Q: The target is a carrier domain-containing protein from Eubacteriales, possibly just one domain of it.

Target sequence: MEEKIKKIVQMALEEVNEDADEVIEYGENTALFGKGEGMDSFSFVTLISNIEEQIQEQFGKEVYLVSDQVYEKKYNPFATIGSLEKYIAEQVQEEA

Starting nanobody, numbered sequentially: EVQLVESGGGLVQAGGSLRLSCVASGIKYGLDWTAWYRQPPGNERDWVATIFLTTLTYADSVKGRFTVSRDNAKNTLYLQMNSLEPEDTATYYCWDLRYEIWGQGTLVTVSS

Co-folded model of the target and the binder:
Amino acid sequence: MEEKIKKIVQMALEEVNEDADEVIEYGENTALFGKGEGMDSFSFVTLISNIEEQIQEQFGKEVYLVSDQVYEKKYNPFATIGSLEKYIAEQVQEEA
Amino acid sequence: EVQLVESGGGLVQAGGSLRLSCVASGIKYGLDWTAWYRQPPGNERDWVATIFLTTLTYADSVKGRFTVSRDNAKNTLYLQMNSLEPEDTATYYCWDLRYEIWGQGTLVTVSS
Repeated sequence: MEEKIKKIVQMALEEVNEDADEVIEYGENTALFGKGEGMDSFSFVTLISNIEEQIQEQFGKEVYLVSDQVYEKKYNPFATIGSLEKYIAEQVQEEA
Repeated sequence: EVQLVESGGGLVQAGGSLRLSCVASGIKYGLDWTAWYRQPPGNERDWVATIFLTTLTYADSVKGRFTVSRDNAKNTLYLQMNSLEPEDTATYYCWDLRYEIWGQGTLVTVSS
């Protein structure tokens, strides 16, 4: 599961980077959408959509990573690539 | 330096209306993922509403009474609160996911 998630995120990021003005390199601690840095909101939504599609294809599960649960958390799960991967793993296991 | 400053709170009678503002400064991106929260006296901070790009989402307790809007030219998020009830009494905060920063809050008191 963890290796599949990392690959999904890496491939989704590469796809977004093809059209991006500012490329974000894959890395666990890389700022993704937090601390006032990372990708613009449109690129972020595209990234999330690509990941959700791949989760459906590879795990047979329908997850919504941007949902009301995010707004109720006391932390930002999208701050780095690493935090995103951890959040994805949680959502795939919870049948969200 | 990124700052969020809420304003527009005050004392209002039940059934009344208020419009809160959240003004951002020092930001590189717009207020594309910003939320309103509230903290009733002696309670935890509760989510109220979110704007993400063009999508608006509301807590069940405020649906139909509260409306979020945004003016990107002014870097300002608004919360229009109608049909206020005493249970809406709280300090209202705005929070932005990207900048991970809270405003200092604005107090709303709804009296019967």

A: The structures and binding outcomes that follow are all computed predictions, and none has been measured.

Q: What does the first round's replacement, the nanobody's threonine 50 to phenylalanine, do?

A: It comes out ahead in the prediction and becomes the template for further replacements. In CDR2, Thr50 rests against the target's Tyr71, while the larger ring also reaches Asp68, so fuller coverage may explain the gain. Nearby, the binder's Trp33 leaves Tyr71 for the target's Ser41 and Val45, taking over a hydrogen bond to Ser41 from the binder's Asp32.

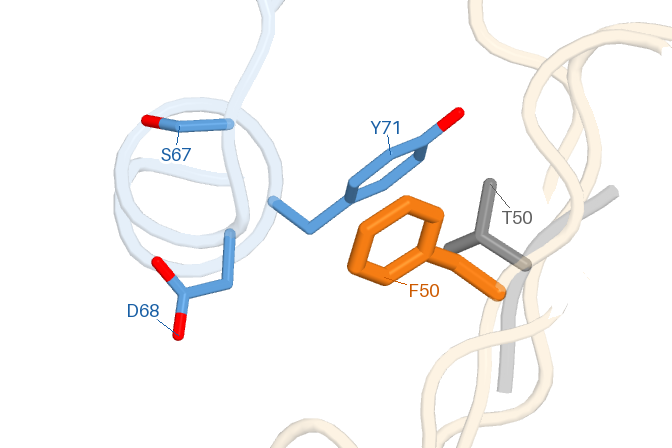
Threonine 50 to phenylalanine is shown beside the target's Ser67, Asp68 and Tyr71, with the old side chain gray, the new one orange and target residues blue. Dashes in these pictures mark polar contacts in a single prediction; the text follows the consensus of the predictions, so the two can differ.

Q: What about leucine 97 to threonine, in CDR3?

A: That comes out behind in the prediction, so Leu97 stays. Leucine lies against the target's Asn76 and hydrogen-bonds to it through its own backbone. Threonine keeps the touch but loses the bond, and the binder's Trp33 slips off Ser41 and Val45. A shorter side chain that branches beside the backbone may seat the loop differently.

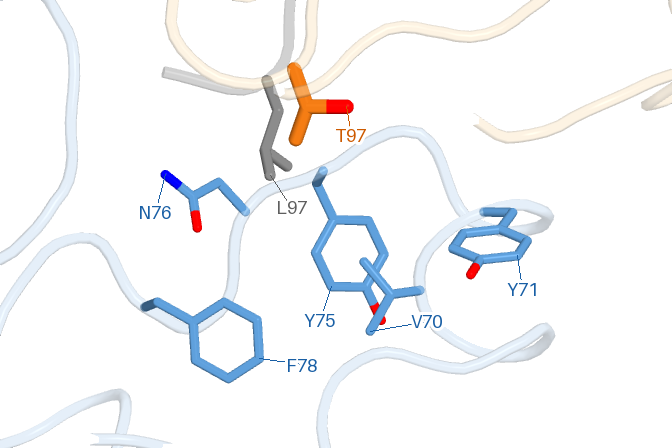
Leucine 97 to threonine is shown near the target's Val70, Tyr71, Tyr75, Asn76 and Phe78.

Q: And leucine 97 to phenylalanine?

A: This also comes out behind the template. The ring only grazes the target's Val70 and Asn76, the backbone hydrogen bond disappears, and the binder's Trp33 loses Ser41 and Phe44. Shape seems to matter here more than hydrophobic bulk.

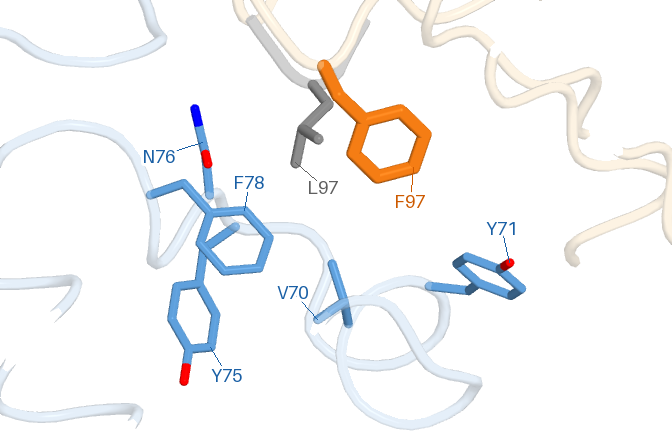
Leucine 97 to phenylalanine appears with the target's Val70, Tyr71, Tyr75, Asn76 and Phe78.

Q: How does aspartate 32 to glutamate fare in CDR1?

A: It comes out about level, and the template is unchanged. Asp32 now hardly reaches the target's Ser41, whereas the longer glutamate hydrogen-bonds to it. That bond brings no clear benefit, perhaps because it does little more than replace one to water.

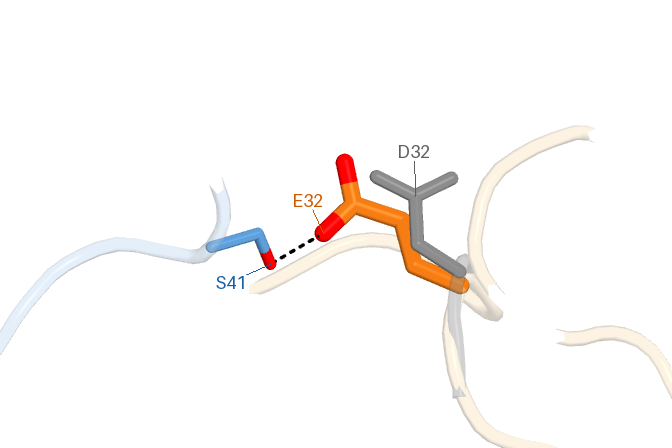
Aspartate 32 to glutamate is drawn beside the target's Ser41.

Q: What happens with threonine 34 to tyrosine, in the same loop?

A: The prediction puts it behind, so threonine is kept. Thr34 just brushes the target's Tyr71, and tyrosine finds no lasting contact. The neighboring Trp33 gives up the target's Ser41 and Phe44 while gaining Phe78, which suggests that the extra bulk rearranges the loop.

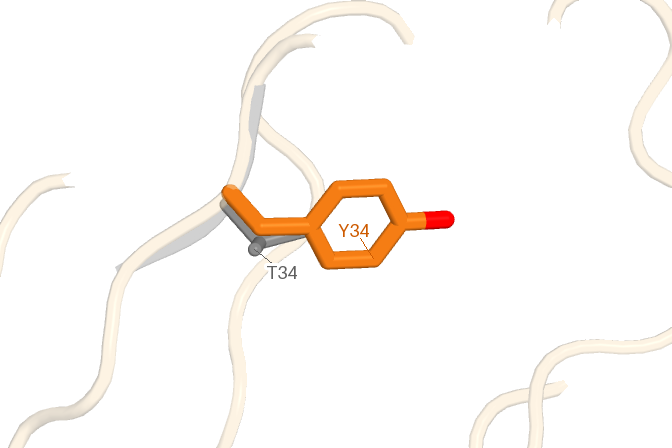
Threonine 34 to tyrosine is shown with no target residue near enough to draw.

Q: Back in CDR3, what does arginine 98 to aspartate do?

A: It comes out far behind, with no reliable bound arrangement predicted, and is dropped. Arg98 leans on the target's Phe33, pairs backbone to backbone with Lys35, and hydrogen-bonds to the backbones of Glu37 and Met39. Aspartate's side chain cannot donate such bonds, and its negative charge probably suits neither backbone carbonyls nor the nearby Glu37 and Asp40.

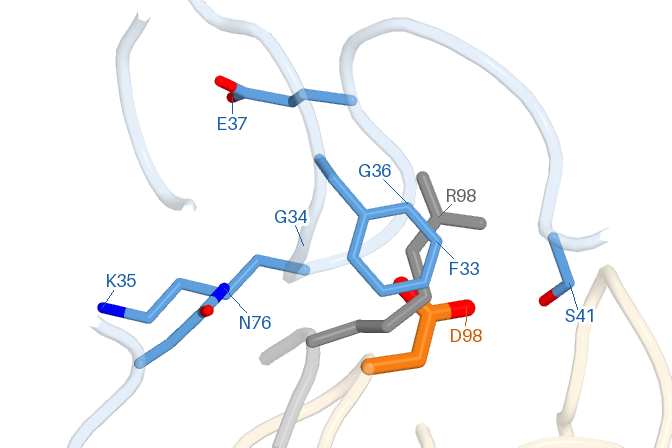
Arginine 98 to aspartate is shown with the target's Phe33, Gly34 through Glu37, Ser41 and Asn76.

Q: And aspartate 32 to proline?

A: This too comes out far behind, without a trustworthy model of the complex, so Asp32 remains. Losing its faint touch on the target's Ser41 hardly explains that. Proline restricts the backbone and lacks an amide hydrogen, so it may distort the loop carrying the binder's Trp33.

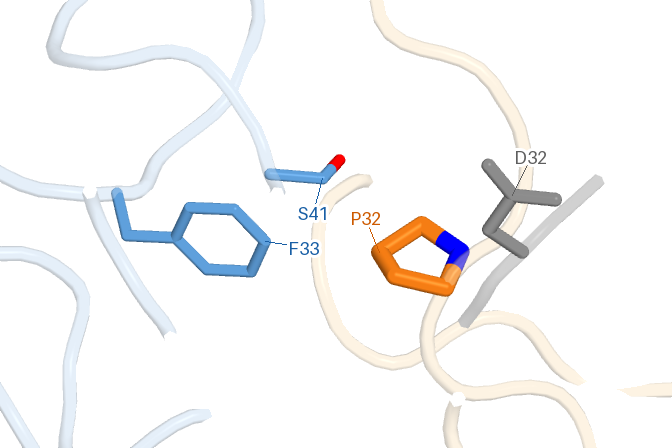
Aspartate 32 to proline appears near the target's Phe33 and Ser41.

Q: Round eight combines phenylalanine 50 to leucine with tryptophan 95 to phenylalanine. What follows?

A: The pair comes out behind in the prediction, and neither is kept. Leu50 still meets the target's Tyr71 but no longer Asp68. In CDR3, Trp95 spans the target's Tyr71, Lys74 and Tyr75, where the smaller Phe95 holds no consistent contact. The binder's Trp33 also leaves Ser41 and Phe44. Both replacements reduce coverage around Tyr71, but their costs cannot be separated.

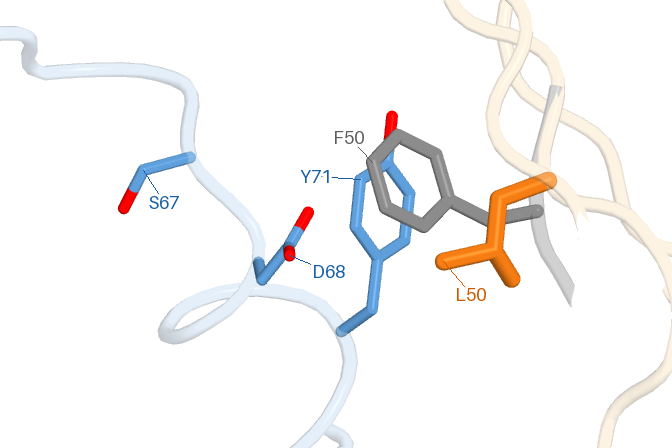
Phenylalanine 50 to leucine is shown beside the target's Ser67, Asp68 and Tyr71.

Q: What about tyrosine 99 to phenylalanine?

A: The prediction has it roughly even, and Tyr99 stays. Either ring lies against the target's Gly36, with phenylalanine also touching Lys35. The hydroxyl appears to contribute little at this CDR3 position.

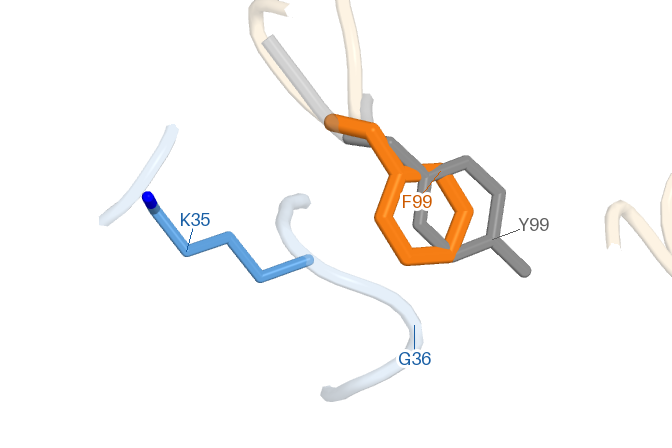
Tyrosine 99 to phenylalanine is drawn with the target's Lys35 and Gly36.

Q: And phenylalanine 52 to tryptophan, in CDR2?

A: It also comes out about level, leaving the template as it is. Phe52 sits against the target's Val66, and tryptophan extends to Ser67 and Tyr71 as well. Simply touching more surface here does not seem to help.

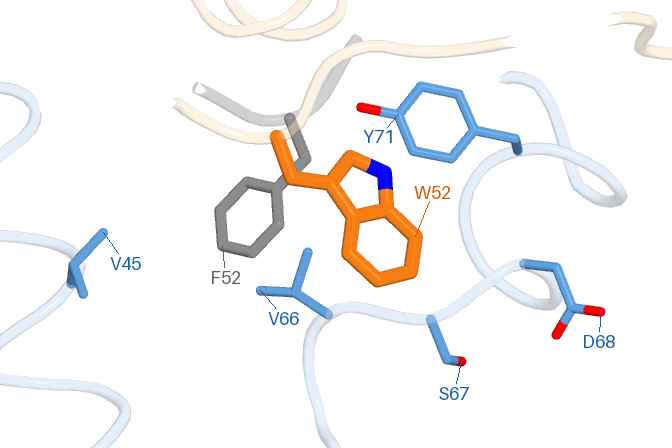
Phenylalanine 52 to tryptophan is shown with the target's Val45, Val66, Ser67, Asp68 and Tyr71.

Q: Round eleven pairs tyrosine 29 to tryptophan with arginine 98 to asparagine. How does it do?

A: Together they come out ahead, and both enter the template. In CDR1, Tyr29 touches the target's Gly36, whereas Trp29 lies against Met39 and Asp40. Asn98 keeps arginine's contact with the target's Phe33 and its backbone pairing with Lys35. It trades the bonds to Glu37 and Met39 for ones to the backbones of Lys35 and Gly36, and its own backbone bonds to Asn76. Unlike aspartate, its neutral amide can donate hydrogen bonds, which may be why it is tolerated. This round alone cannot credit either replacement.

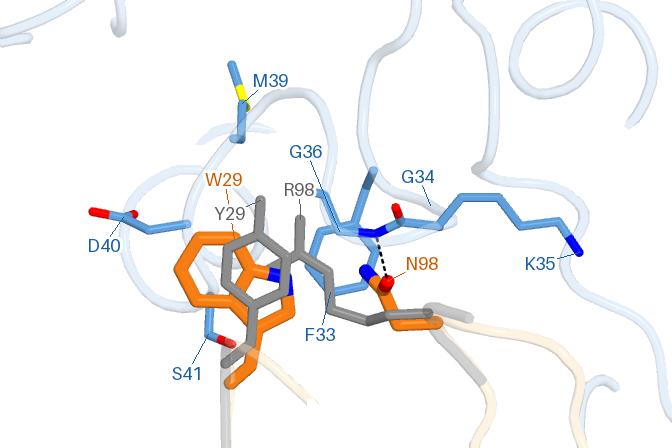
Tyrosine 29 to tryptophan and arginine 98 to asparagine appear with the target's Phe33 through Gly36 and Met39 through Ser41.

Q: What does tryptophan 95 to glutamate do?

A: It comes out far behind, with no dependable binding arrangement predicted, so Trp95 is retained. Although the target's Lys74 might offer a charge partner, glutamate cannot reproduce the broad ring surface against Tyr71, Lys74 and Tyr75. Burying a charge there is probably costly too.

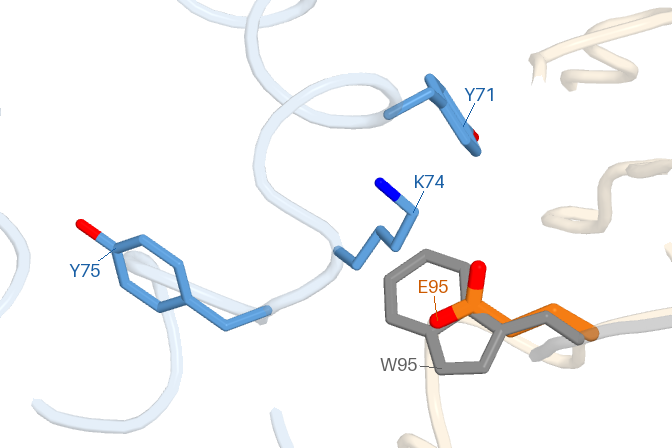
Tryptophan 95 to glutamate is laid onto the earlier design's pose beside the target's Tyr71, Lys74 and Tyr75.

Q: And phenylalanine 52 to glutamate?

A: This one comes out ahead in the prediction and is carried forward. Glu52 keeps phenylalanine's contact with the target's Val66 while touching and hydrogen-bonding to Tyr71. The binder's Asp32 also regains its bond to Ser41. Since tryptophan reaches Tyr71 without benefit, the new hydrogen bond to that tyrosine is a plausible reason for the gain.

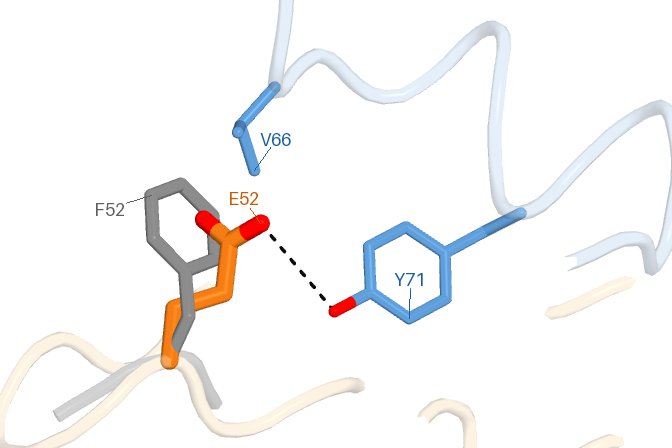
Phenylalanine 52 to glutamate is shown beside the target's Val66 and Tyr71.

Q: How do phenylalanine 50 to methionine and asparagine 98 to tyrosine fare together?

A: They come out far behind, and the template keeps Phe50 and Asn98. Methionine touches the target's Asp68 and Tyr71, as phenylalanine does. Tyr98 still engages the target's loop around Lys35 but loses the backbone bond to Asn76. Elsewhere, the binder's Lys28 lets go of Gly36 and its Asp32 loses the Ser41 bond, while its Glu100 gains a salt bridge to Lys35. These shifts do not clearly explain so large a drop, and neither replacement can be singled out.

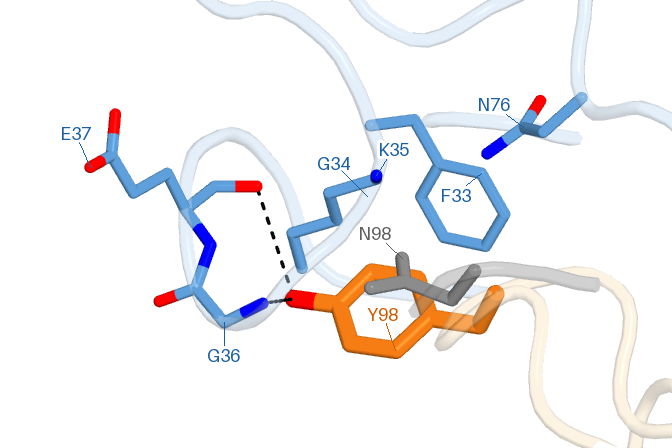
Asparagine 98 to tyrosine is drawn with the target's Phe33 through Glu37 and Asn76.

Q: What about asparagine 98 to arginine?

A: Restoring arginine comes out ahead, giving a new template. It surrenders asparagine's bond to the target's Asn76, but lies against Phe33 and Asp40, pairs backbones with Lys35 and Gly36, and hydrogen-bonds to the Met39 backbone. The binder's Glu100 gains a bond to the Lys35 backbone, while its Trp29 leaves Asp40. A long, positive donor probably suits this acidic loop. The result also hints that Trp29 supplied the gain in round eleven, although position 52 has changed since.

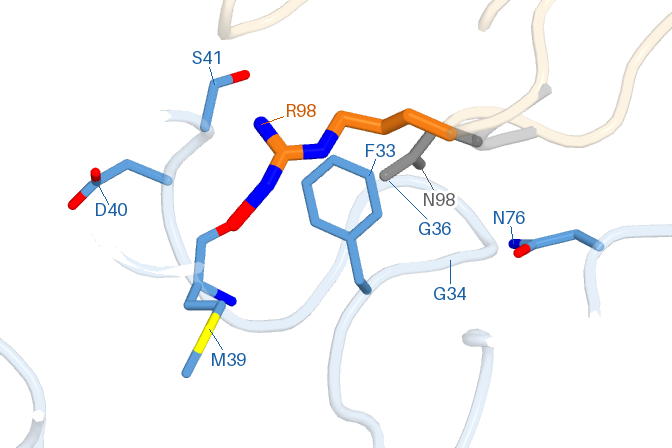
Asparagine 98 to arginine appears with the target's Phe33, Gly34, Gly36, Met39 through Ser41 and Asn76.

Q: And leucine 97 to isoleucine?

A: The prediction places it far behind, so Leu97 stays. Isoleucine preserves the backbone bond to the target's Asn76 and the contacts with Asn76 and Phe78, and even adds Val70. The contacts therefore do not explain the loss. Like threonine, it branches beside the backbone, which might strain CDR3.

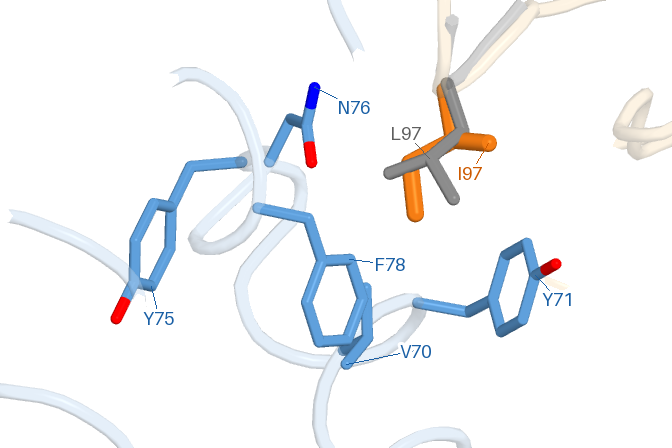
Leucine 97 to isoleucine is shown near the target's Val70, Tyr71, Tyr75, Asn76 and Phe78.

Q: Which design is best overall?

A: The template from round fifteen comes out far ahead of the start, with a confidently predicted interface. It carries tyrosine 29 to tryptophan, threonine 50 to phenylalanine and phenylalanine 52 to glutamate.

Final sequence: EVQLVESGGGLVQAGGSLRLSCVASGIKWGLDWTAWYRQPPGNERDWVAFIELTTLTYADSVKGRFTVSRDNAKNTLYLQMNSLEPEDTATYYCWDLRYEIWGQGTLVTVSS

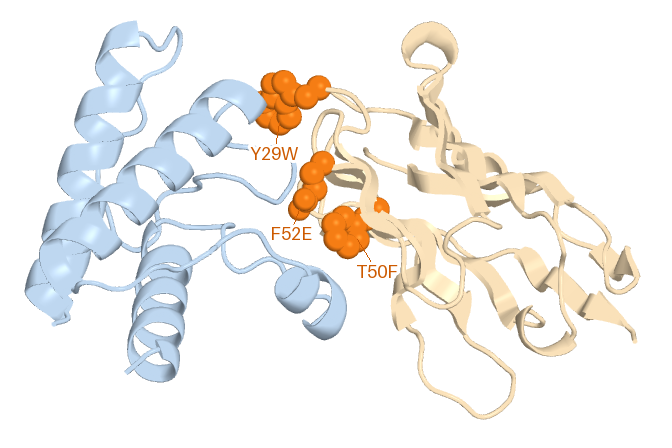
The whole final complex shows the target in pale blue and the binder in pale orange, with side chains that differ from the start as orange spheres.

Q: What does this target want from a binder?

A: The predictions favor surrounding the target's Tyr71 with aromatic side chains, here the binder's Tyr37, Trp47, Phe50 and Trp95, plus a hydrogen-bond acceptor at position 52. Trp95 also covers the target's Lys74 and Tyr75.

For the target's loop from Phe33 to Asp40, they favor arginine at binder position 98, bonding to the exposed backbone, with a ring at 99 and probably tryptophan at 29. Leucine is preferred at 97, against the target's Asn76 and Phe78. The binder's Trp33, never itself replaced, covers the target's Phe33, Ser41, Phe44 and Val45, and several designs that fall behind shift it.

The predictions argue against acidic residues at binder positions 95 and 98, proline at 32, tyrosine at 34, and threonine, isoleucine or phenylalanine at 97. Extra contact alone, as with Glu32 or Trp52, brings no clear predicted gain.